Student: The target is an RNA-binding protein from Listeria: MIKVKSIHWLDEDAREADVVLTDGEYNVVCFSHPCEFTLNGVYNEIIYCFDPFDIFKLNQAEYSMEKPNDNQELSILKGKLIDVTDSIIQIGEFRIDISEGDISQDIHEGDFVELKVHRIDTE

The starting binder is a nanobody: EVQLVESGGGLVQPGGSLTLSCAASGFTFSIDLMAWYRQAPGKKRELVAYIFLGRTTYYMKSVKGRFTISRDNAKNSVYLQMNSLRAEDTAVYYCAARLVGRRGAYWGQGTLVTVSS

Predicted structure:
Amino acid sequence: MIKVKSIHWLDEDAREADVVLTDGEYNVVCFSHPCEFTLNGVYNEIIYCFDPFDIFKLNQAEYSMEKPNDNQELSILKGKLIDVTDSIIQIGEFRIDISEGDISQDIHEGDFVELKVHRIDTE
Amino acid sequence: EVQLVESGGGLVQPGGSLTLSCAASGFTFSIDLMAWYRQAPGKKRELVAYIFLGRTTYYMKSVKGRFTISRDNAKNSVYLQMNSLRAEDTAVYYCAARLVGRRGAYWGQGTLVTVSS
């Protein structure tokens, strides 16, 4: 179950916020606009990578969500492509849309991928 | 038809400054994000900066502190103030916009910035 762990308002008048979502194993910071979430609310939707890049196939199964120590505005994601048509990867309970990225034709459903993204958005 | 028109590119010496502008027109929905990308010869296009309606911004690491993105929502325009320019900033700069409720971006045709002595 994915829940809203915290809300950090970036511009409250414009309802722009960073929301931390958690499934108990992974935490992901997502941008929300307009943000209508409440603390401890349940999140039932997919999350969306904005313009993900450097997408490539991994040689082994790996799951991770990491931010490099020297670039906290970058996320490096590793997960399983569960829907090649809609370009959805899964990490824990999170389903993540990477369709704005360039996905090589040699990547198929069930493959593991790594990608980079600067922003992930809520529904 | 949605159109994005960039301007302000040109030749400038290292250490110099330029201001890029981009005006968006031809839409009936609000623009929620405006961005600048750049592409140097032989390289992939890369995100330089973006700005949301509420002034939330992002800058790529190499330009942070030197470039400033701003927007005028009444004119549907975005600006990139580029200071302390370096040869590595030479590229075609593209404006991009995303409309509220839509995936993908609309792109301009680009404006060339050359930093050279």

Where do they meet?

Tutor: All structures and binding outcomes here are computed predictions, not measurements. Numbering runs sequentially along each chain. The binder's CDR2 loop lies against target Leu10, Glu16 and Phe31, while residues from all three CDRs gather around target Phe50. The site is rich in acidic side chains.

Student: Binder Tyr50 rests against target Phe50. What's the verdict on Tyr50Glu?

Tutor: Unfavourable, with weaker predicted binding. No reliable pose emerges, but a carboxylate is probably a poor substitute for aromatic packing.

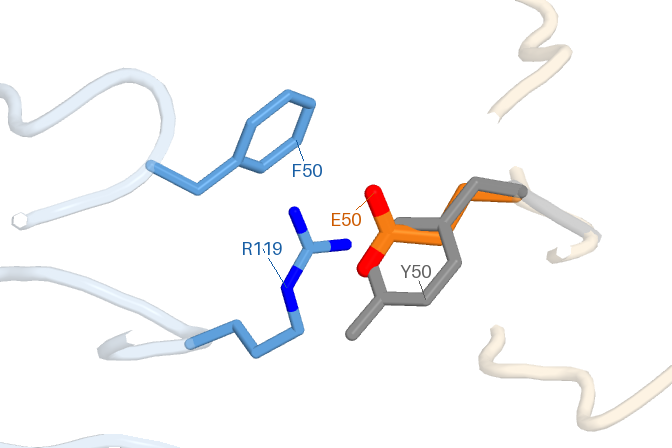
Tyr50Glu overlaid on the earlier pose, with the old side chain gray, the new orange, and target Phe50 and Arg119 blue. Here and below, any dashes link polar atoms that lie close in one sampled model; some don't hold up in repeat predictions, and the text doesn't count them.

Student: Binder Tyr50 and Phe52 touch target Phe50 and Phe31, respectively. Is Tyr50Gln/Phe52Val likely to gain or lose affinity?

Tutor: Likely to lose it. The pose is uncertain, though removing two rings plausibly costs hydrophobic contact.

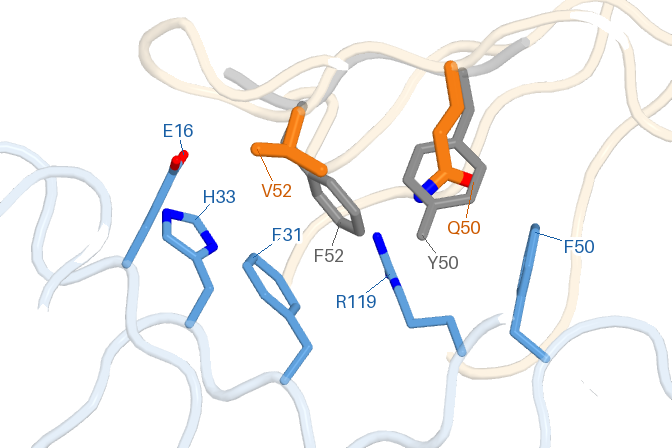
Tyr50Gln/Phe52Val near target Phe31 and Phe50.

Student: Binder Leu33 contacts target Phe50, and binder Arg103 target Tyr48. How does Leu33Glu/Arg103Lys affect the favourability of binding?

Tutor: It is predicted to go up, making this the running best. Glu33 keeps the Phe50 contact and forms a salt bridge with target Arg119, Lys103 pairs with target Asp97, and binder Asp32 gains a hydrogen bond to target His33. Either new charge pair could help.

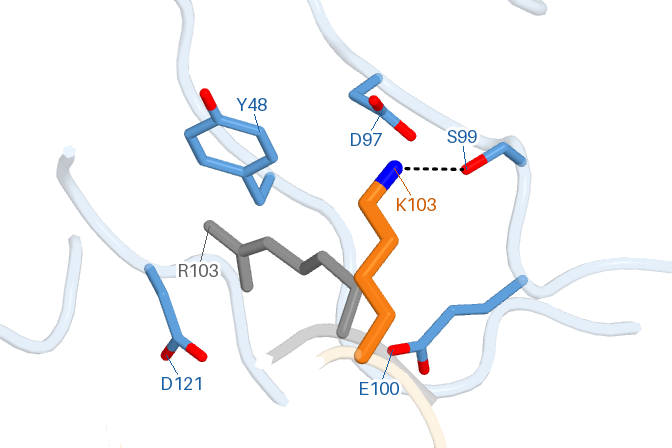
Arg103Lys near target Tyr48 and Asp97.

Student: Binder Thr56 touches target Leu10 and Phe31 and hydrogen-bonds to Glu16. Binder Arg98 meets target Phe50 and Glu100. What's the effect of Thr56Lys/Arg98Lys?

Tutor: Negative, the prediction says. There is no dependable pose; lysine may reproduce neither threonine's short-range hydrogen bonding nor arginine's flat packing surface.

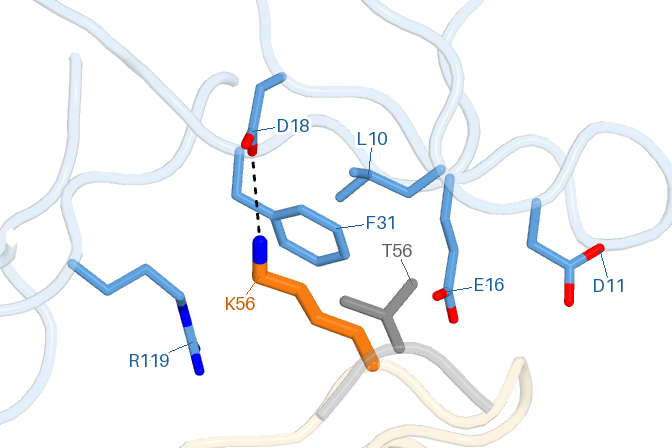
Thr56Lys near target Leu10, Glu16 and Phe31.

Student: Binder Leu53 grazes target Glu16, and binder Lys103 pairs with target Asp97. Is Leu53Val/Lys103Arg a gain or a loss?

Tutor: A predicted gain, and the new running best. Val53 still only grazes Glu16, and Arg103 has no stable partner. The benefit may lie elsewhere: binder Leu47, Arg55 and Lys61 add contacts with target His118, Asp11 and Glu73, respectively.

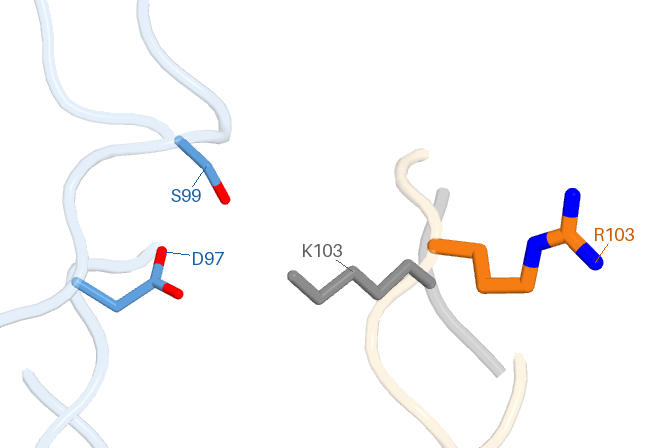
Lys103Arg near target Asp97 and Ser99.

Student: Binder Phe52 lies against target Phe31 and Arg119, with binder Val53 hardly engaged. What's the verdict on Phe52Thr/Val53Tyr?

Tutor: Neutral. Predicted binding is about unchanged, so the running best stays. Both residues hydrogen-bond to target Glu16, Tyr53 through the backbone; Thr52 touches target Phe31, and Tyr53 target His33. These contacts may offset those lost at target Asp11 and His118.

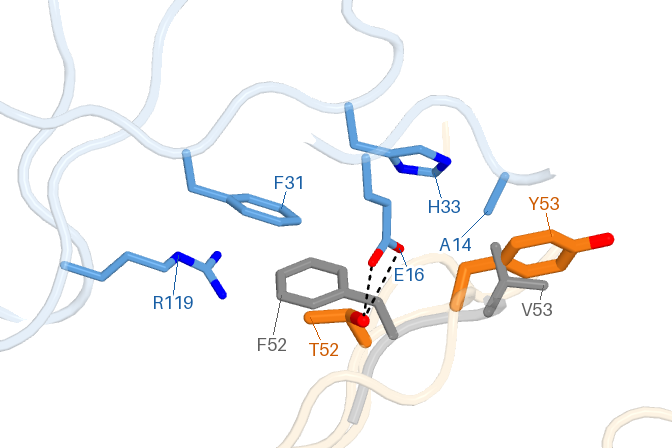
Phe52Thr/Val53Tyr near target Glu16, Phe31 and His33.

Student: Phe52Leu/Arg102His replaces that same ring and a binder arginine with no lasting contact. Should affinity rise or fall?

Tutor: It is expected to fall sharply. Leu52 touches target Glu16 and Phe31, His102 stays unengaged, and contacts with target Asp11 and His118 disappear. Leucine may seat CDR2 poorly, though its effect isn't isolated.

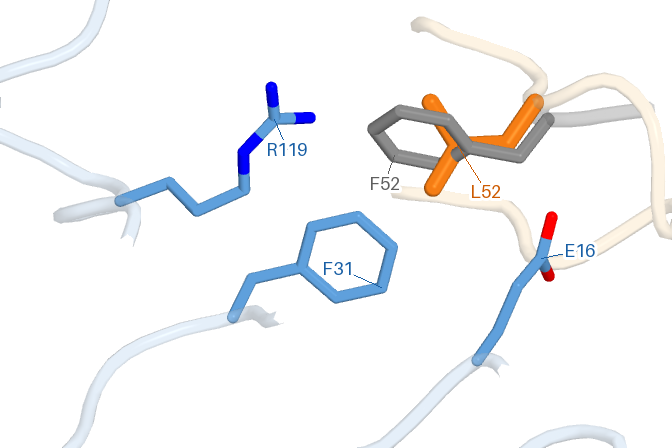
Phe52Leu near target Glu16, Phe31 and Arg119.

Student: Binder Thr56 holds target Glu16 through backbone and side-chain hydrogen bonds. How does Thr56Arg affect the favourability of binding?

Tutor: It goes down steeply in the model. Arg56 still touches target Leu10 and Phe31 but pairs with target Asp18, which apparently doesn't repay the lost Glu16 bonds.

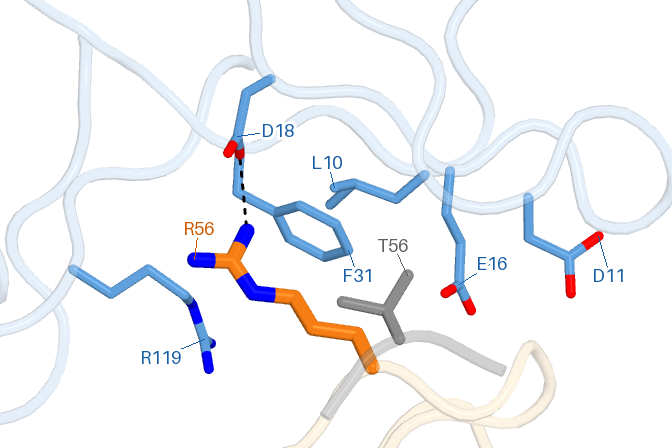
Thr56Arg near target Leu10, Glu16 and Asp18.

Student: Binder Gly54 makes a backbone hydrogen bond to target Glu16. What's the effect of Gly54His?

Tutor: Strongly negative, as modelled, with no trustworthy pose. The loop may need glycine's small size or backbone freedom.

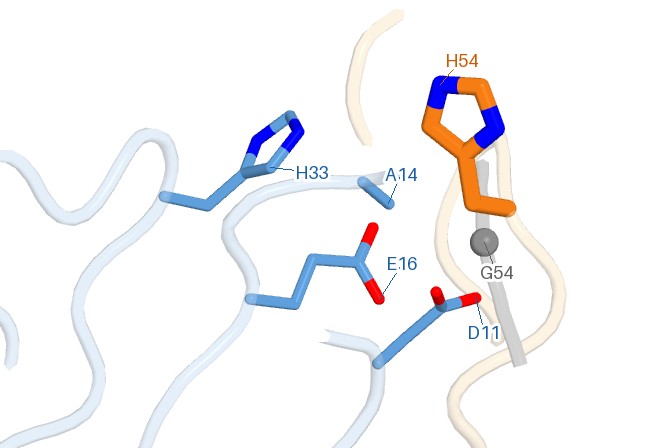
Gly54His near target Ala14 and Glu16.

Student: Binder Arg55 forms a salt bridge with target Asp11, and binder Phe52 covers target Phe31. Is Phe52Leu/Arg55Thr a gain or a loss?

Tutor: A large predicted loss. The placement is unresolved, but giving up a ring and a charge pair could loosen CDR2.

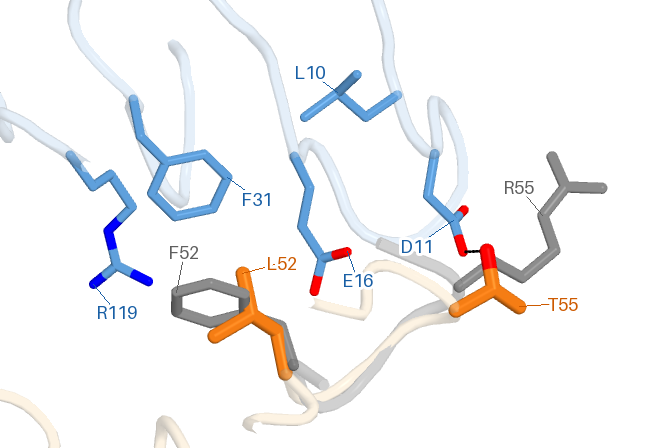
Phe52Leu/Arg55Thr near target Asp11 and Phe31.

Student: Binder Glu33 pairs with target Arg119, and binder Gly54 bonds to target Glu16. What's the verdict on Glu33Arg/Gly54Arg?

Tutor: Unfavourable, with far weaker predicted binding and no clear pose. Arg33 may repel target Arg119, while Arg54 may crowd the loop.

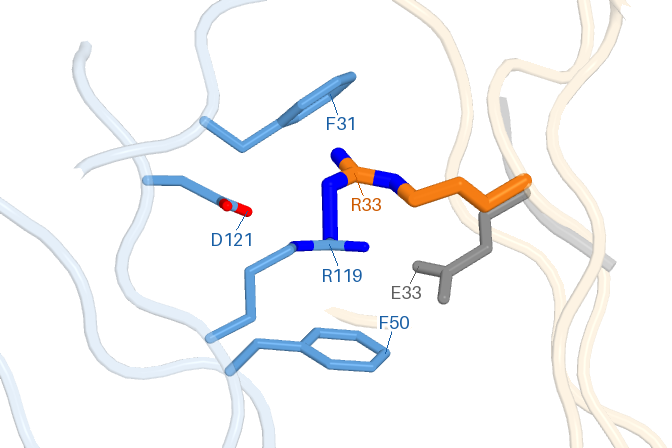
Glu33Arg near target Phe50 and Arg119.

Student: Binder Arg55 and Thr56 hold target Asp11 and Glu16, respectively. Is Arg55Phe/Thr56Arg likely to gain or lose affinity?

Tutor: Likely to lose a great deal. Phe55 finds no steady partner, and Arg56 touches only target Leu10. Releasing both acidic anchors is the probable cost.

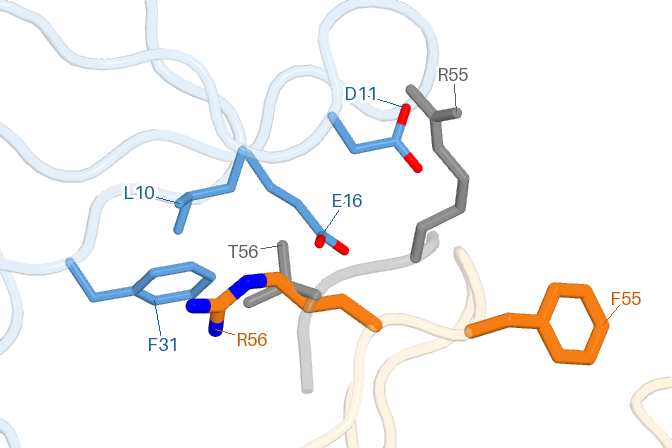
Arg55Phe/Thr56Arg near target Leu10, Asp11 and Glu16.

Student: Binder Asp32 hydrogen-bonds to target His33, as binder Thr56 does to target Glu16. How does Asp32Tyr/Thr56Arg affect the favourability of binding?

Tutor: It is predicted to rise greatly, and this becomes the running best. The pose shifts, with Arg56 touching target Leu10 and forming a salt bridge to Glu16. Binder Lys44 and Leu47 reach target Asp102 and Phe50, respectively, while binder Tyr37 loses its bond to target Asp51. Since Thr56Arg alone fares badly, Tyr32 makes the difference in this pairing. It has no stable target contact, so it may act indirectly by favouring the new pose.

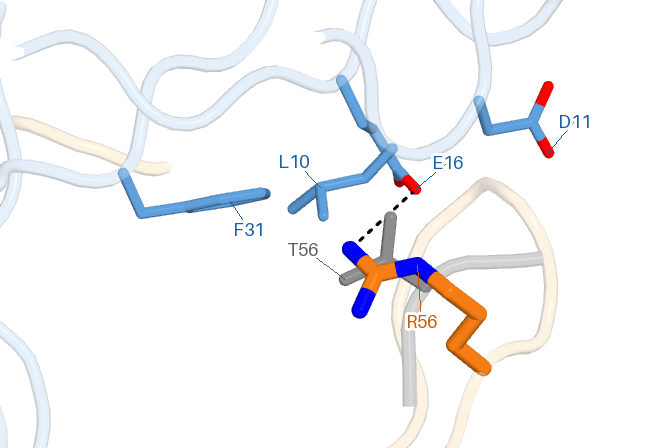
Thr56Arg near target Leu10, Glu16 and Phe31.

Student: Binder Arg98 now forms salt bridges with target Glu100 and Asp121, and binder Arg103 with target Asp86 and Asp97. What's the effect of Arg98Glu/Arg103Lys?

Tutor: Strongly negative in the prediction. No convincing pose appears, but Glu98 would probably repel the acids that arginine attracts.

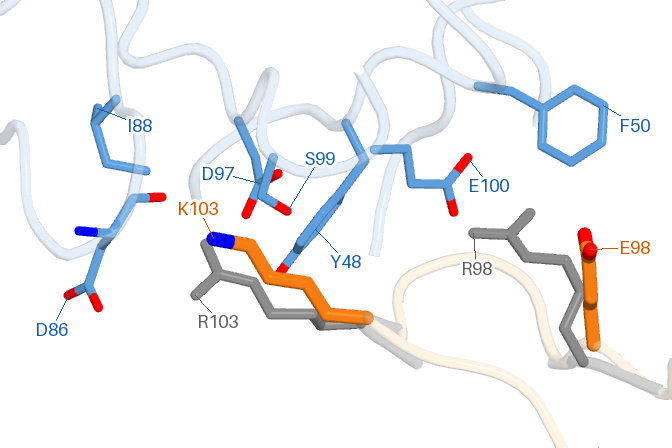
Arg98Glu/Arg103Lys overlaid on the earlier pose, near target Asp86, Asp97 and Glu100.

Student: Binder Val100 sits against target Phe31, His33 and Asp121, and binder Arg98 has those salt bridges. Is Arg98Leu/Val100Ser a gain or a loss?

Tutor: A heavy computed loss. In a shifted pose, Leu98 retains contact with target Phe50, and Ser100 hydrogen-bonds to the target backbone at His33 and Thr122. That seemingly can't replace the salt bridges lost from binder positions 98 and 56.

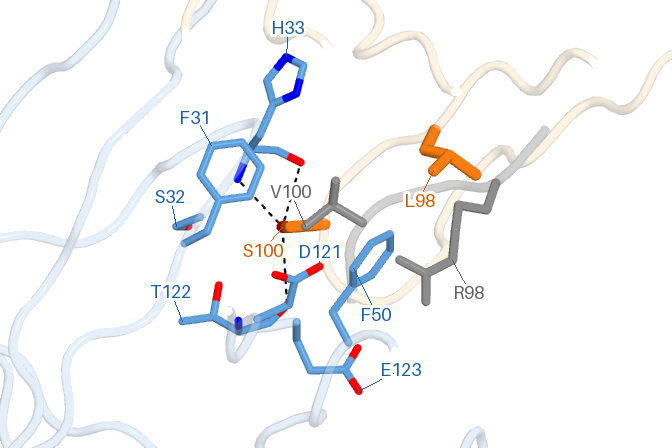
Arg98Leu/Val100Ser near target His33, Phe50 and Thr122.

Student: Binder Gly101 just brushes target Tyr48 and Asp121 through Glu123. What's the verdict on Gly101Lys?

Tutor: Unfavourable, with much weaker binding expected. Lys101 meets target Pro34, while binder Arg103 lets go of target Asp86. The added bulk may displace CDR3.

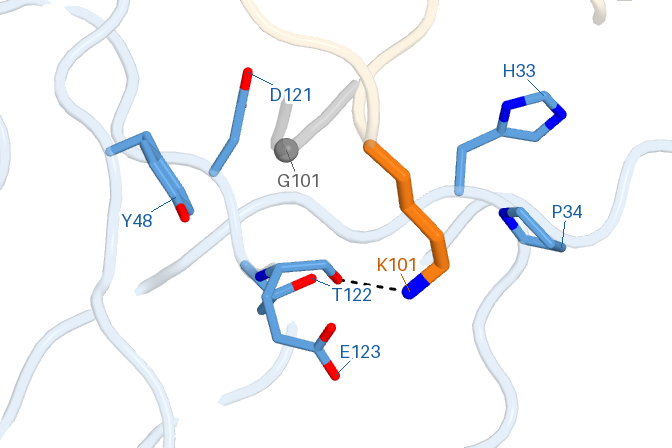
Gly101Lys near target Pro34, Tyr48 and Glu123.

Student: Binder Tyr58 scarcely reaches target His118. Is Tyr58Val likely to gain or lose affinity?

Tutor: Likely to gain it, so this becomes the running best. Val58 has no persistent partner, and the contacts don't explain the improvement.

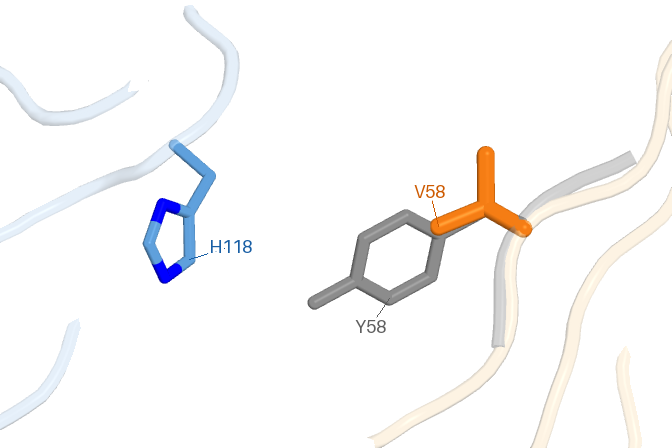
Tyr58Val near target His118.

Student: Binder Glu33 pairs with target Arg119, and binder Arg98 with target Glu100 and Asp121. How does Glu33Leu/Arg98Gly affect the favourability of binding?

Tutor: It drops a long way in the model. Leu33 only skims target Phe31 and Arg119, and Gly98 is unengaged. The missing salt bridges are the likely cause.

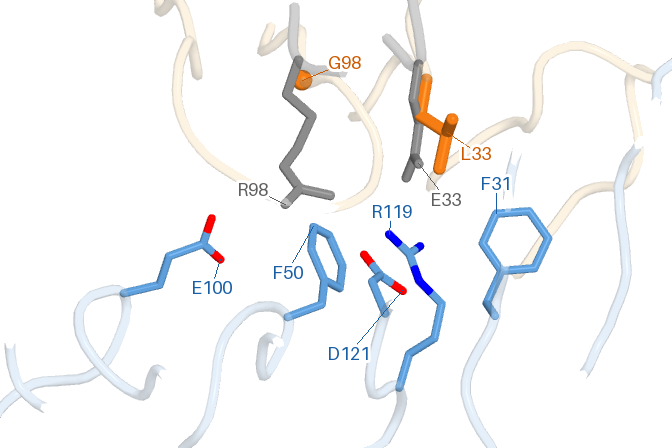
Glu33Leu/Arg98Gly near target Glu100, Arg119 and Asp121.

Student: Which design is best overall?

Tutor: The one carrying Asp32Tyr/Leu33Glu/Leu53Val/Thr56Arg/Tyr58Val, predicted to bind far better than the start: EVQLVESGGGLVQPGGSLTLSCAASGFTFSIYEMAWYRQAPGKKRELVAYIFVGRRTVYMKSVKGRFTISRDNAKNSVYLQMNSLRAEDTAVYYCAARLVGRRGAYWGQGTLVTVSS

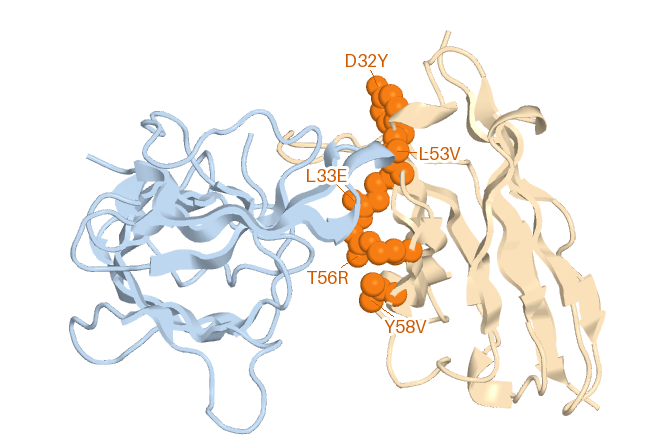
The final complex, with the target pale blue, the binder pale orange and side chains differing from the start as orange spheres.

Student: What does this target want from a binder?

Tutor: The predictions favour matched charges around an aromatic centre. Binder Glu33 faces target Arg119, while binder Arg56, Arg98, Arg103 and Lys44 meet the target's acids. Binder Tyr50 and Leu47 cover target Phe50, and binder Phe52 and Val100 cover target Phe31. The backbone at binder Val53 and Gly54 holds target Glu16.

On the binder, they favour keeping glycine at 54 and 101, choosing valine over tyrosine at 58, and using Arg56 only alongside Tyr32. Variants that replace Tyr50, Arg55 or Arg98, or put leucine at 52, all fare worse, though most carry a second change that could share the blame. Extra positive charge is not enough on this acidic surface: it seems to help when the pose gives it a suitable partner.